Design review of a nanobody against a RelE/ParE family toxin

The surface covered by the nanobody ran from the target's N-terminal loop, along a short strand, and onto a helical face where hydrophobic side chains lay beside acidic ones. The target was a RelE/ParE family toxin of a type II toxin-antitoxin system from Pseudomonadota, possibly a single domain of the protein. Every structure and binding effect described here was predicted by computation, not measured.

Target sequence: MPHPFRINIAPLAEWTLKDIESFKSATIGAKLAAEFVDQLFLDSLAAISEDPTRYRFNHHLSQRGLSVRERLDPDSEYRMLCEFDGETIQVLMFCSMKQDFDTTLYRYQILK

Starting nanobody: EVQLVESGGGLVQAGGSLRLSCVASGITLKDRPLAWYRQPPGNERDWVATIFRETAVYADSVKGRFTVSRDNAKNTLYLQMNSLEPEDTATYYCWDYRDAIWGQGTLVTVSS

Backbone model:
């Protein structure tokens, strides 16, 4: 029987979702911030579970030899980073589409 | 050992309602992303709905008719299905994204 791919949610992904929720809470309140983060997370999971290979490799990370895909969510203005090895999707982190991508990755120790 | 056991399937006439249950053991469902999938006879598995915390997202084909919910005290995921159509006939599975676990499924047959 076919089934969706295994999804592993890395600690960094959970951490970055908490950071986003905290940031949004300051402007829209705790309830709406939680809904925002949940919607971003659930939309990302649904999309990558359907077909993780439709999302392009991140150009900057590819230049560094890293096979990391990204899903851009223009409605939220956030992106999700993941890896896929043919069996398992590794959800790595969430970050703003507006932030300097390389600087964000250095801060979270993805690029050294 | 982690197990998911679906129940509540059966034969129902079009326009009817049915509530499915998915009881988990060996894991705690709280704060996990969980999903319902279905496999119509002779077809591939289709995504139905995903829930995380208090937020749920649905496939277009079931929006407004199906509701996913979770009872953390009973460690149980539910799918309330209303206004059932023959096209809803399928084996329904619950899915835990973190541990990549299927249940055995519960068959729903909707007669015209």
């Amino acid at each position: 029987m076919p089934h969706p791919f295994r999804i592993n949610i890395a600690p960094l992904a959970e951490w970055t979702l908490k950071d986003i929720e905290s940031f949004k809470s300051a402007t829209i309140g705790a309830k709406l911030a939680a809904e925002f983060v949940d919607q971003l997370f659930l939309d990302s999971l649904a999309a990558i579970s359907e077909d993780p290979t439709r999302y392009r490799f991140n150009h900057h990370l590819s230049q560094r030899g890293l096979s990391v895909r990204e899903r851009l969510d223009p409605d939220s203005e956030y992106r999700m980073l993941c890896e896929f090895d043919g069996e398992t999707i590794q959800v790595l982190m969430f970050c703003s589409m507006k932030q300097d991508f390389d600087t964000t990755l250095y801060r979270y120790q993805i690029l050294k | 050992e982690v197990q998911l056991v679906e129940s509540g399937g059966g034969l129902v006439q079009a326009g009817g309602s049915l509530r499915l249950s998915c009881v988990a053991s060996g894991i705690t469902l709280k704060d996990r992303p969980l999903a319902w999938y279905r496999q119509p006879p002779g077809n591939e598995r289709d995504w139905v709905a995903t829930i995380f915390r208090e937020t749920a997202v649905y496939a277009d084909s079931v929006k407004g008719r199906f509701t996913v919910s979770r009872d953390n005290a009973k460690n149980t995921l539910y799918l309330q299905m209303n206004s059932l159509e023959p096209e809803d006939t399928a084996t329904y599975y619950c899915w835990d994204y973190r541990d990549a676990i299927w249940g055995q499924g519960t068959l729903v047959t909707v007669s015209s």

Residues are numbered sequentially along each chain, not by an antibody scheme. Each trial was built on and compared with the best design up to that point, called the reference.

1. F52L and E54R were made together in CDR2. Binder Phe52 had rested against target Asp38, Phe41 and Leu42, while binder Glu54 had only grazed Asp38. The variant was predicted to be affinity-lowering and was set aside. It could not be placed on the target with confidence, so its contacts were unknown. A smaller side chain at position 52 may have covered the helix less well, but the two substitutions could not be judged separately.

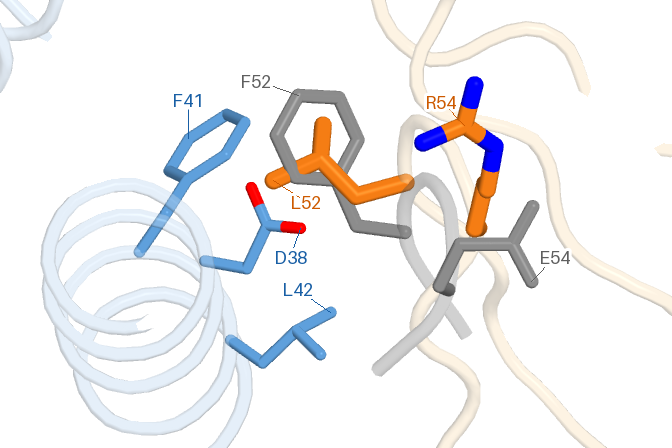
F52L and E54R near target Asp38, Phe41 and Leu42, with old side chains in gray, new ones in orange and target residues in blue. In every panel, a dashed line is a polar contact in that particular model; the discussion ignores those that don't recur across predictions.

2. Y97F removed the hydroxyl from a CDR3 tyrosine that lay against target Ile7 and Leu45 and shared a backbone hydrogen bond with Ile7. Compared with the reference, it produced looser predicted binding and was not kept. Phe97 preserved the interactions with Ile7 but no longer reached Leu45, a loss that may have mattered in this design.

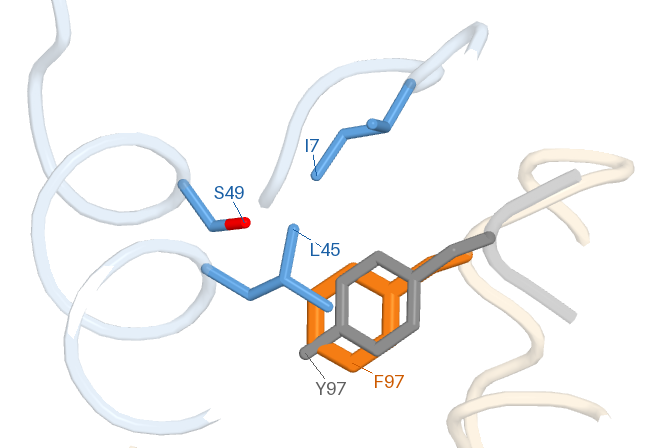
Y97F with target Ile7, Leu45 and Ser49.

3. R53G removed a CDR2 side chain that formed salt bridges with target Glu21 and Asp38 and also leaned on Asp38. The variant was dropped, being predicted to bind far worse. No reliable model of the complex emerged. Glycine offers no charge to this acidic patch and can loosen a loop, and either effect could have contributed.

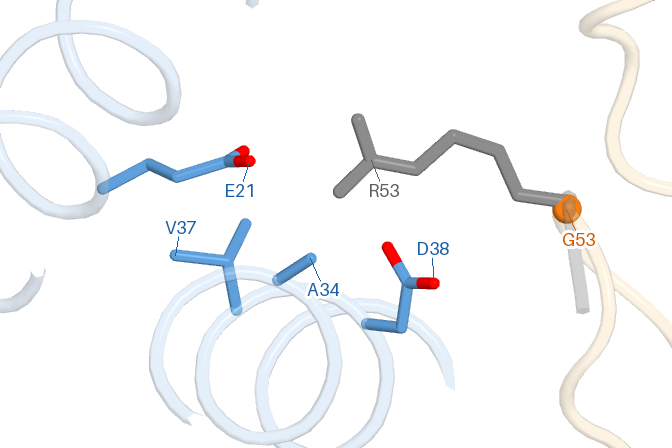
R53G, laid onto the earlier design's pose, with target Glu21, Ala34, Val37 and Asp38.

4. T55F replaced a CDR2 threonine that hydrogen-bonded to target Asp38 and sat against both Asp38 and Leu42. Following this substitution, the target was expected to be bound far more weakly than by the reference, which stayed in place. The variant's position on the target was uncertain. Phenylalanine has no hydroxyl to offer the carboxylate, and its ring was probably too bulky so close to the helix.

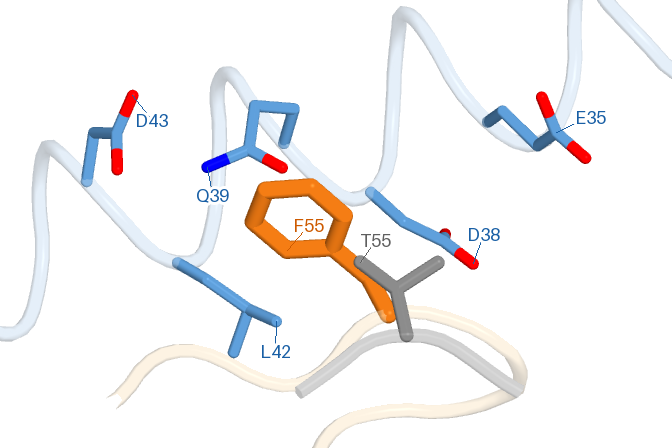
T55F, laid onto the earlier design's pose, with target Glu35, Asp38, Gln39, Leu42 and Asp43.

5. P33M in CDR1 was combined with A100Y in CDR3. Binder Pro33 had touched target Phe41 and Leu45, and binder Ala100 had touched target Arg6. Versus the reference, the pair was computed to bind far worse and was discarded. It gave no trustworthy bound arrangement. Both substitutions put larger side chains at existing contacts, so crowding was plausible, though neither could be blamed individually.

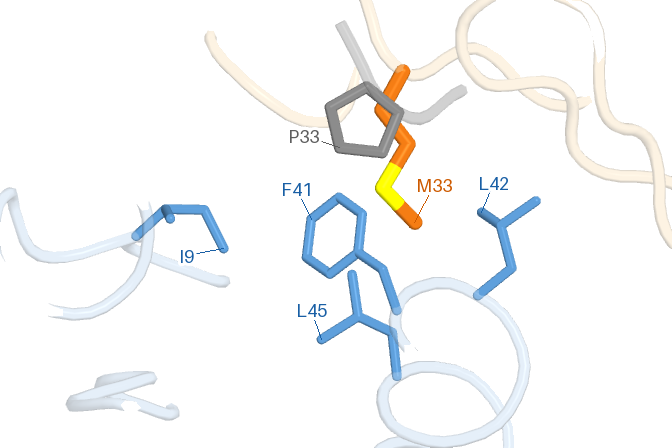
P33M with target Ile9, Phe41, Leu42 and Leu45.

6. R98K exchanged one positive side chain for another in CDR3, where Arg98 formed a salt bridge with target Glu14. By prediction, it likely left complex formation about unaffected, and the starting design remained the reference. Lys98 kept the salt bridge, although the hydrogen bonds from binder Tyr97 to target Ile7 and from binder Asp99 to target Arg6 disappeared. Lysine apparently stood in for arginine, but the contacts did not explain why those losses cost so little.

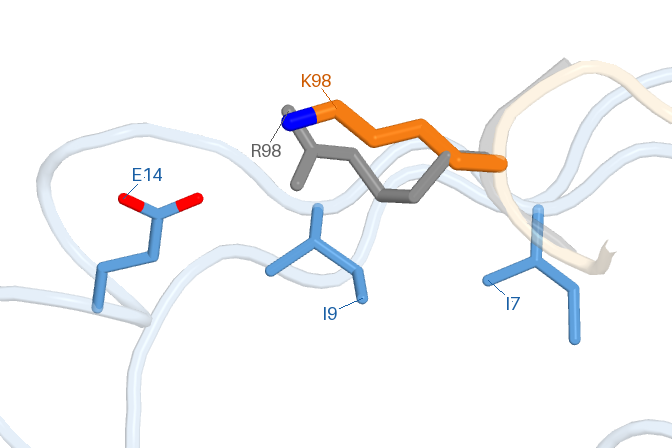
R98K with target Ile7, Ile9 and Glu14.

7. R98N and D99E altered neighboring CDR3 residues: Arg98, paired with target Glu14, and Asp99, whose backbone hydrogen-bonded to target Arg6. The variant was predicted to be affinity-enhancing and became the reference. Asn98 now made the backbone hydrogen bond to Arg6, Glu99 had no persistent contact with the target, and the salt bridge was gone. That bridge therefore seemed dispensable. The loop may have settled more comfortably beside the target's strand, but the gain could be assigned only to the pair.

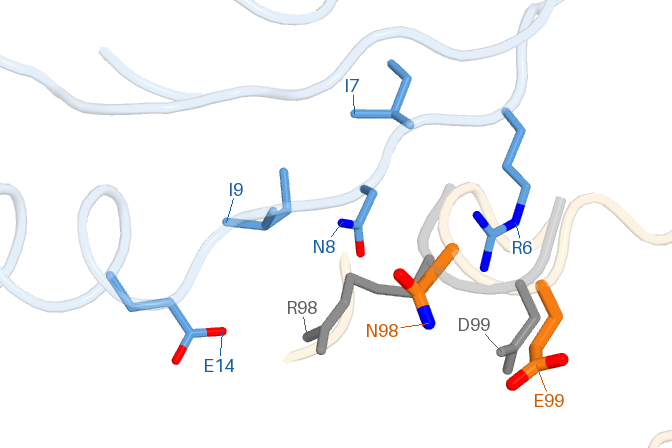
R98N and D99E with target Arg6, Ile7, Asn8, Ile9 and Glu14.

8. V57I added a carbon to a CDR2 side chain that touched target Leu42. Compared with the reference, it produced tighter modelled binding and was carried forward. Ile57 still met Leu42, and binder Trp102 in the framework gained a contact with target His3. Isoleucine probably filled the space beside the leucine more fully while preserving valine's branched, hydrophobic character.

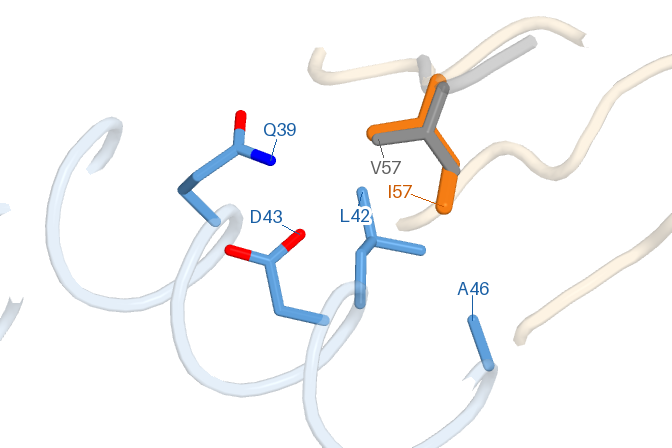
V57I with target Gln39, Leu42, Asp43 and Ala46.

9. R53F put an aromatic ring in place of the CDR2 arginine that bridged target Glu21 and Asp38. This variant was one to drop, with far weaker predicted binding. It had no dependable placement on the target. Since a large neutral residue fared badly, as glycine had, the position most likely needed arginine's charge and hydrogen bonding more than its bulk.

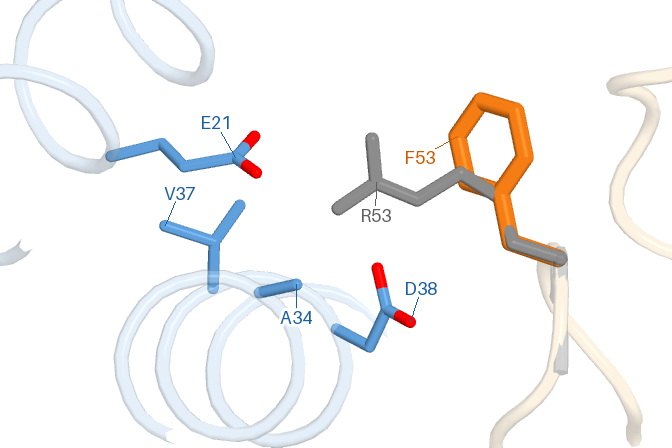
R53F with target Glu21, Ala34, Val37 and Asp38.

10. F52W in CDR2 came with Y97L in CDR3. In the reference, binder Phe52 covered target Asp38, Phe41 and Leu42, while binder Tyr97 touched and hydrogen-bonded to target Ile7 but no longer met Leu45. Following these substitutions, the target was expected to be bound better, and both were adopted. Trp52 extended the coverage to target Val37, and Leu97 retained the interactions with Ile7. In the binder's framework, Tyr37 gained a hydrogen bond to the backbone of target Pro2, and Trp47 came against the same proline. Binder Pro33 lost target Leu45, and binder Trp102 lost target His3. The broader indole plausibly suited the helical face, although this trial did not separate its effect from that of Leu97.

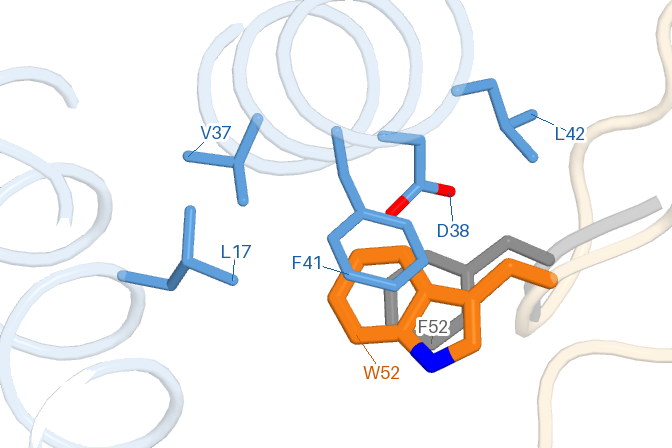
F52W with target Leu17, Val37, Asp38, Phe41 and Leu42.

11. T55S and A56T changed adjacent CDR2 positions. Binder Thr55 had hydrogen-bonded to target Asp38 and touched Asp38 and Leu42, whereas binder Ala56 had only brushed Leu42. Versus the reference, the variant was predicted to bind far worse and was not retained. Ser55 held on to Asp38 but lost Leu42, and Thr56 remained at the margin. Binder Tyr37 and Trp47 both let go of target Pro2, suggesting that a local change had shifted how the whole nanobody sat. This trial alone could not show which substitution was responsible.

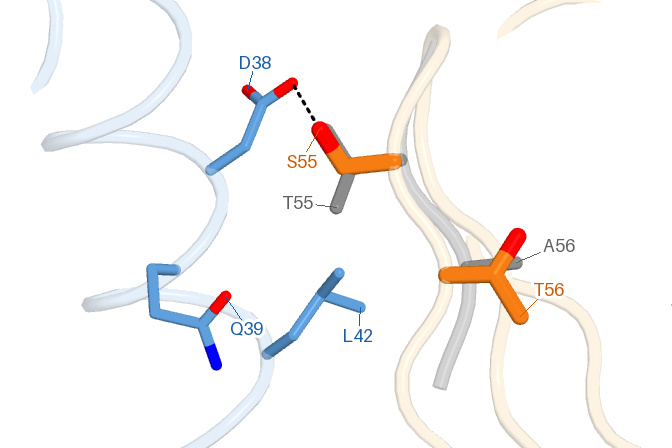
T55S and A56T with target Asp38, Gln39 and Leu42.

12. A56K placed a long, charged side chain where the binder's alanine had lightly touched target Leu42. In the prediction it strongly disfavored complex formation, so the reference stood. Lys56 found no lasting partner on the target. Binder Trp52 gained a hydrogen bond to target Asp38, but binder Thr50 lost Leu42, and the framework contacts with target Pro2 vanished again. Alanine's small size may have been what let CDR2 and the framework engage together.

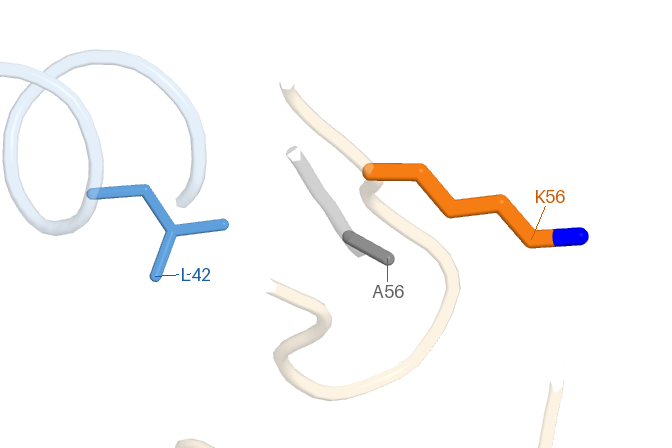
A56K with target Leu42.

13. E54S and T55S put serines in place of binder Glu54, which skimmed target Asp38, and binder Thr55, which hydrogen-bonded to Asp38 and lay against it and target Leu42. The variant was predicted to be roughly affinity-preserving and did not replace the reference. Ser54 stayed peripheral, while Ser55 kept its interactions with Asp38 and gave up Leu42. The hydroxyl at position 55 thus seemed more important than the methyl group, which pointed to A56T as the likelier cause of the loss in trial 11.

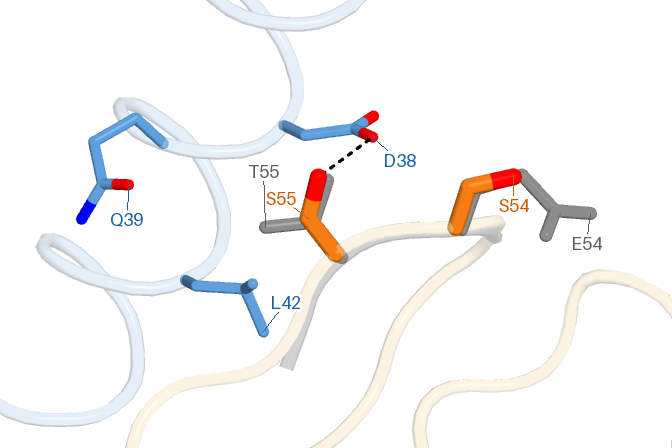
E54S and T55S with target Asp38, Gln39 and Leu42.

14. E54S was made alone, removing a negative charge from the binder at the fringe of target Asp38. Compared with the reference, it produced about equivalent computed binding and was not carried forward. Ser54 made the same glancing contact as the glutamate. Any repulsion between the two acidic residues had therefore probably been minor.

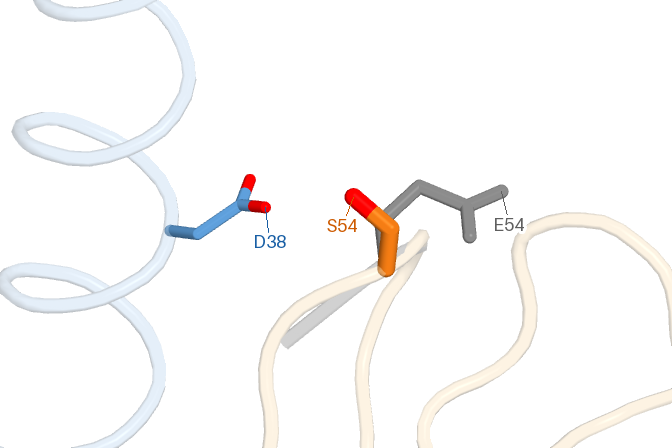
E54S with target Asp38.

15. W52L put leucine in place of the CDR2 tryptophan that spanned target Val37, Asp38, Phe41 and Leu42. The variant was dropped, as it was modelled to bind worse. Leu52 lost Val37 but kept the rest, while binder Thr55 lost its hydrogen bond to Asp38 and came against target Gln39. In line with trials 1 and 10, this suggested that a broad aromatic ring covered the helix better and helped hold the neighboring loop residues in position.

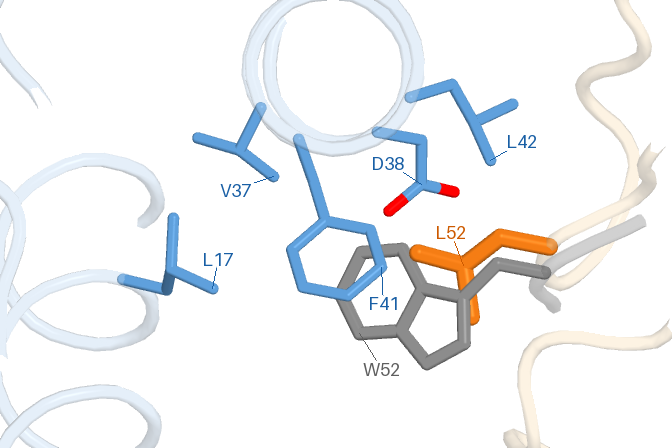
W52L with target Leu17, Val37, Asp38, Phe41 and Leu42.

16. A56Q introduced a neutral polar side chain at the CDR2 alanine that just reached target Leu42. Following this substitution, the target was expected to be bound far less well, and alanine was retained. Gln56 hardly engaged Leu42, binder Thr50 lost its contact there, and binder Tyr37 and Trp47 parted from target Pro2. Variants carrying threonine, lysine and glutamine had all lost these framework contacts, so size was a more likely explanation than charge.

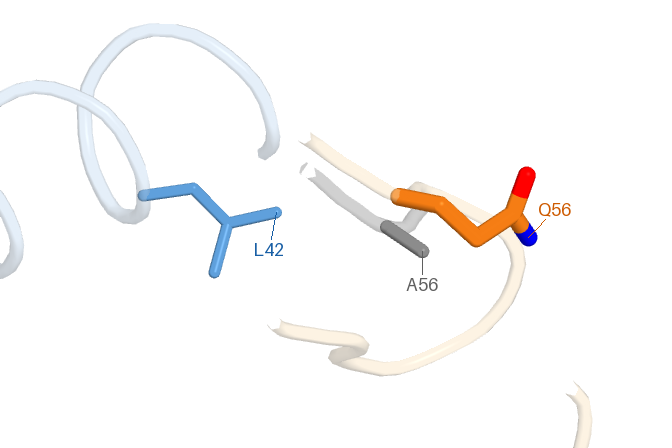
A56Q with target Leu42.

17. R32H changed a CDR1 arginine that had no consistent contact with the target. Versus the reference, it was predicted to bind better and was kept. His32 had no stable target contact either, but its neighbor Pro33 gained one with target Ile9. The benefit was presumably indirect, perhaps arising from a small adjustment in the shape of CDR1.

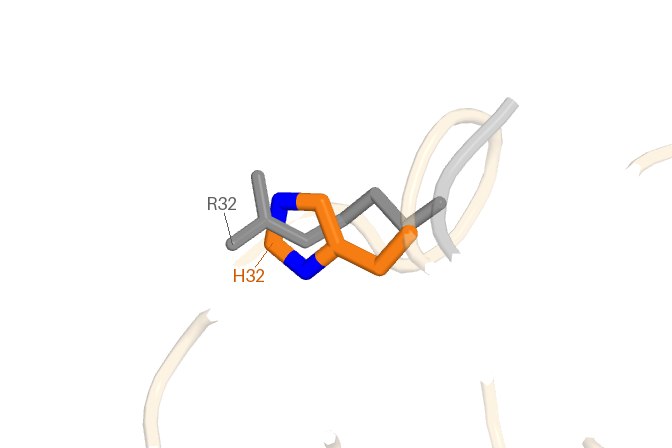
R32H, with no target residue close enough to be drawn.

The best design overall came from trial 17 and carried R32H, F52W, V57I, Y97L, R98N and D99E. It was predicted to bind far better than the starting nanobody, and its interface was modelled with confidence.

Final nanobody: EVQLVESGGGLVQAGGSLRLSCVASGITLKDHPLAWYRQPPGNERDWVATIWRETAIYADSVKGRFTVSRDNAKNTLYLQMNSLEPEDTATYYCWDLNEAIWGQGTLVTVSS

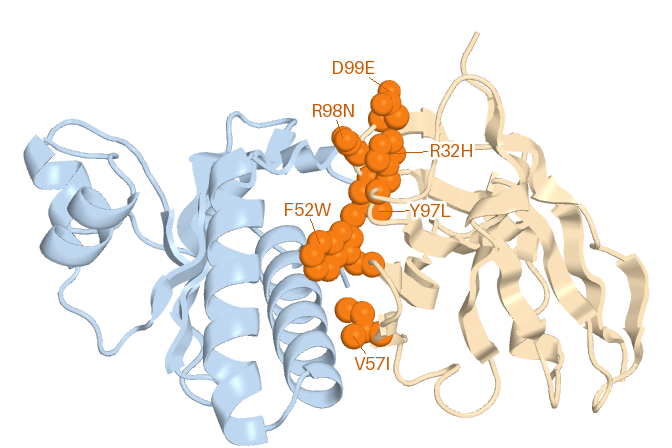
The whole final complex, with the target in pale blue, the binder in pale orange and the side chains that differ from the start as orange spheres.

On the target's helical face, the predictions favored hydrophobic coverage combined with partners for the acidic residues. Binder position 52 did best with a large aromatic side chain, and in the final complex Trp52 lay against target Leu17, Asp38, Phe41 and Leu42. Binder Ile57, preferred to valine, joined Thr50 against target Leu42, while binder Pro33 met target Ile9 and Phe41, with histidine preferred to arginine beside it at position 32. Binder position 53 called for arginine to pair with target Glu21 and Asp38, and position 55 for a small hydroxyl-bearing residue to hydrogen-bond to Asp38.

Along the target's strand, the favored design used backbone hydrogen bonds, from binder Leu97 to target Ile7 and from binder Asn98 to target Arg6, and did without a salt bridge to target Glu14. The target's N-terminal loop was held by the binder's aromatic residues Tyr37, Trp47, Trp95 and Trp102, which together covered target Met1, Pro2 and Pro4, although none of these aromatics was varied.

The predictions argued against removing the charge at binder position 53, putting a bulky ring at 55, shrinking 52 to leucine or using phenylalanine at 97. They also disfavored enlarging positions 33 and 100 together. Light contact was a poor guide to what could be changed: binder position 54 accepted serine, but every variant with a residue larger than alanine at 56 was predicted to bind far worse.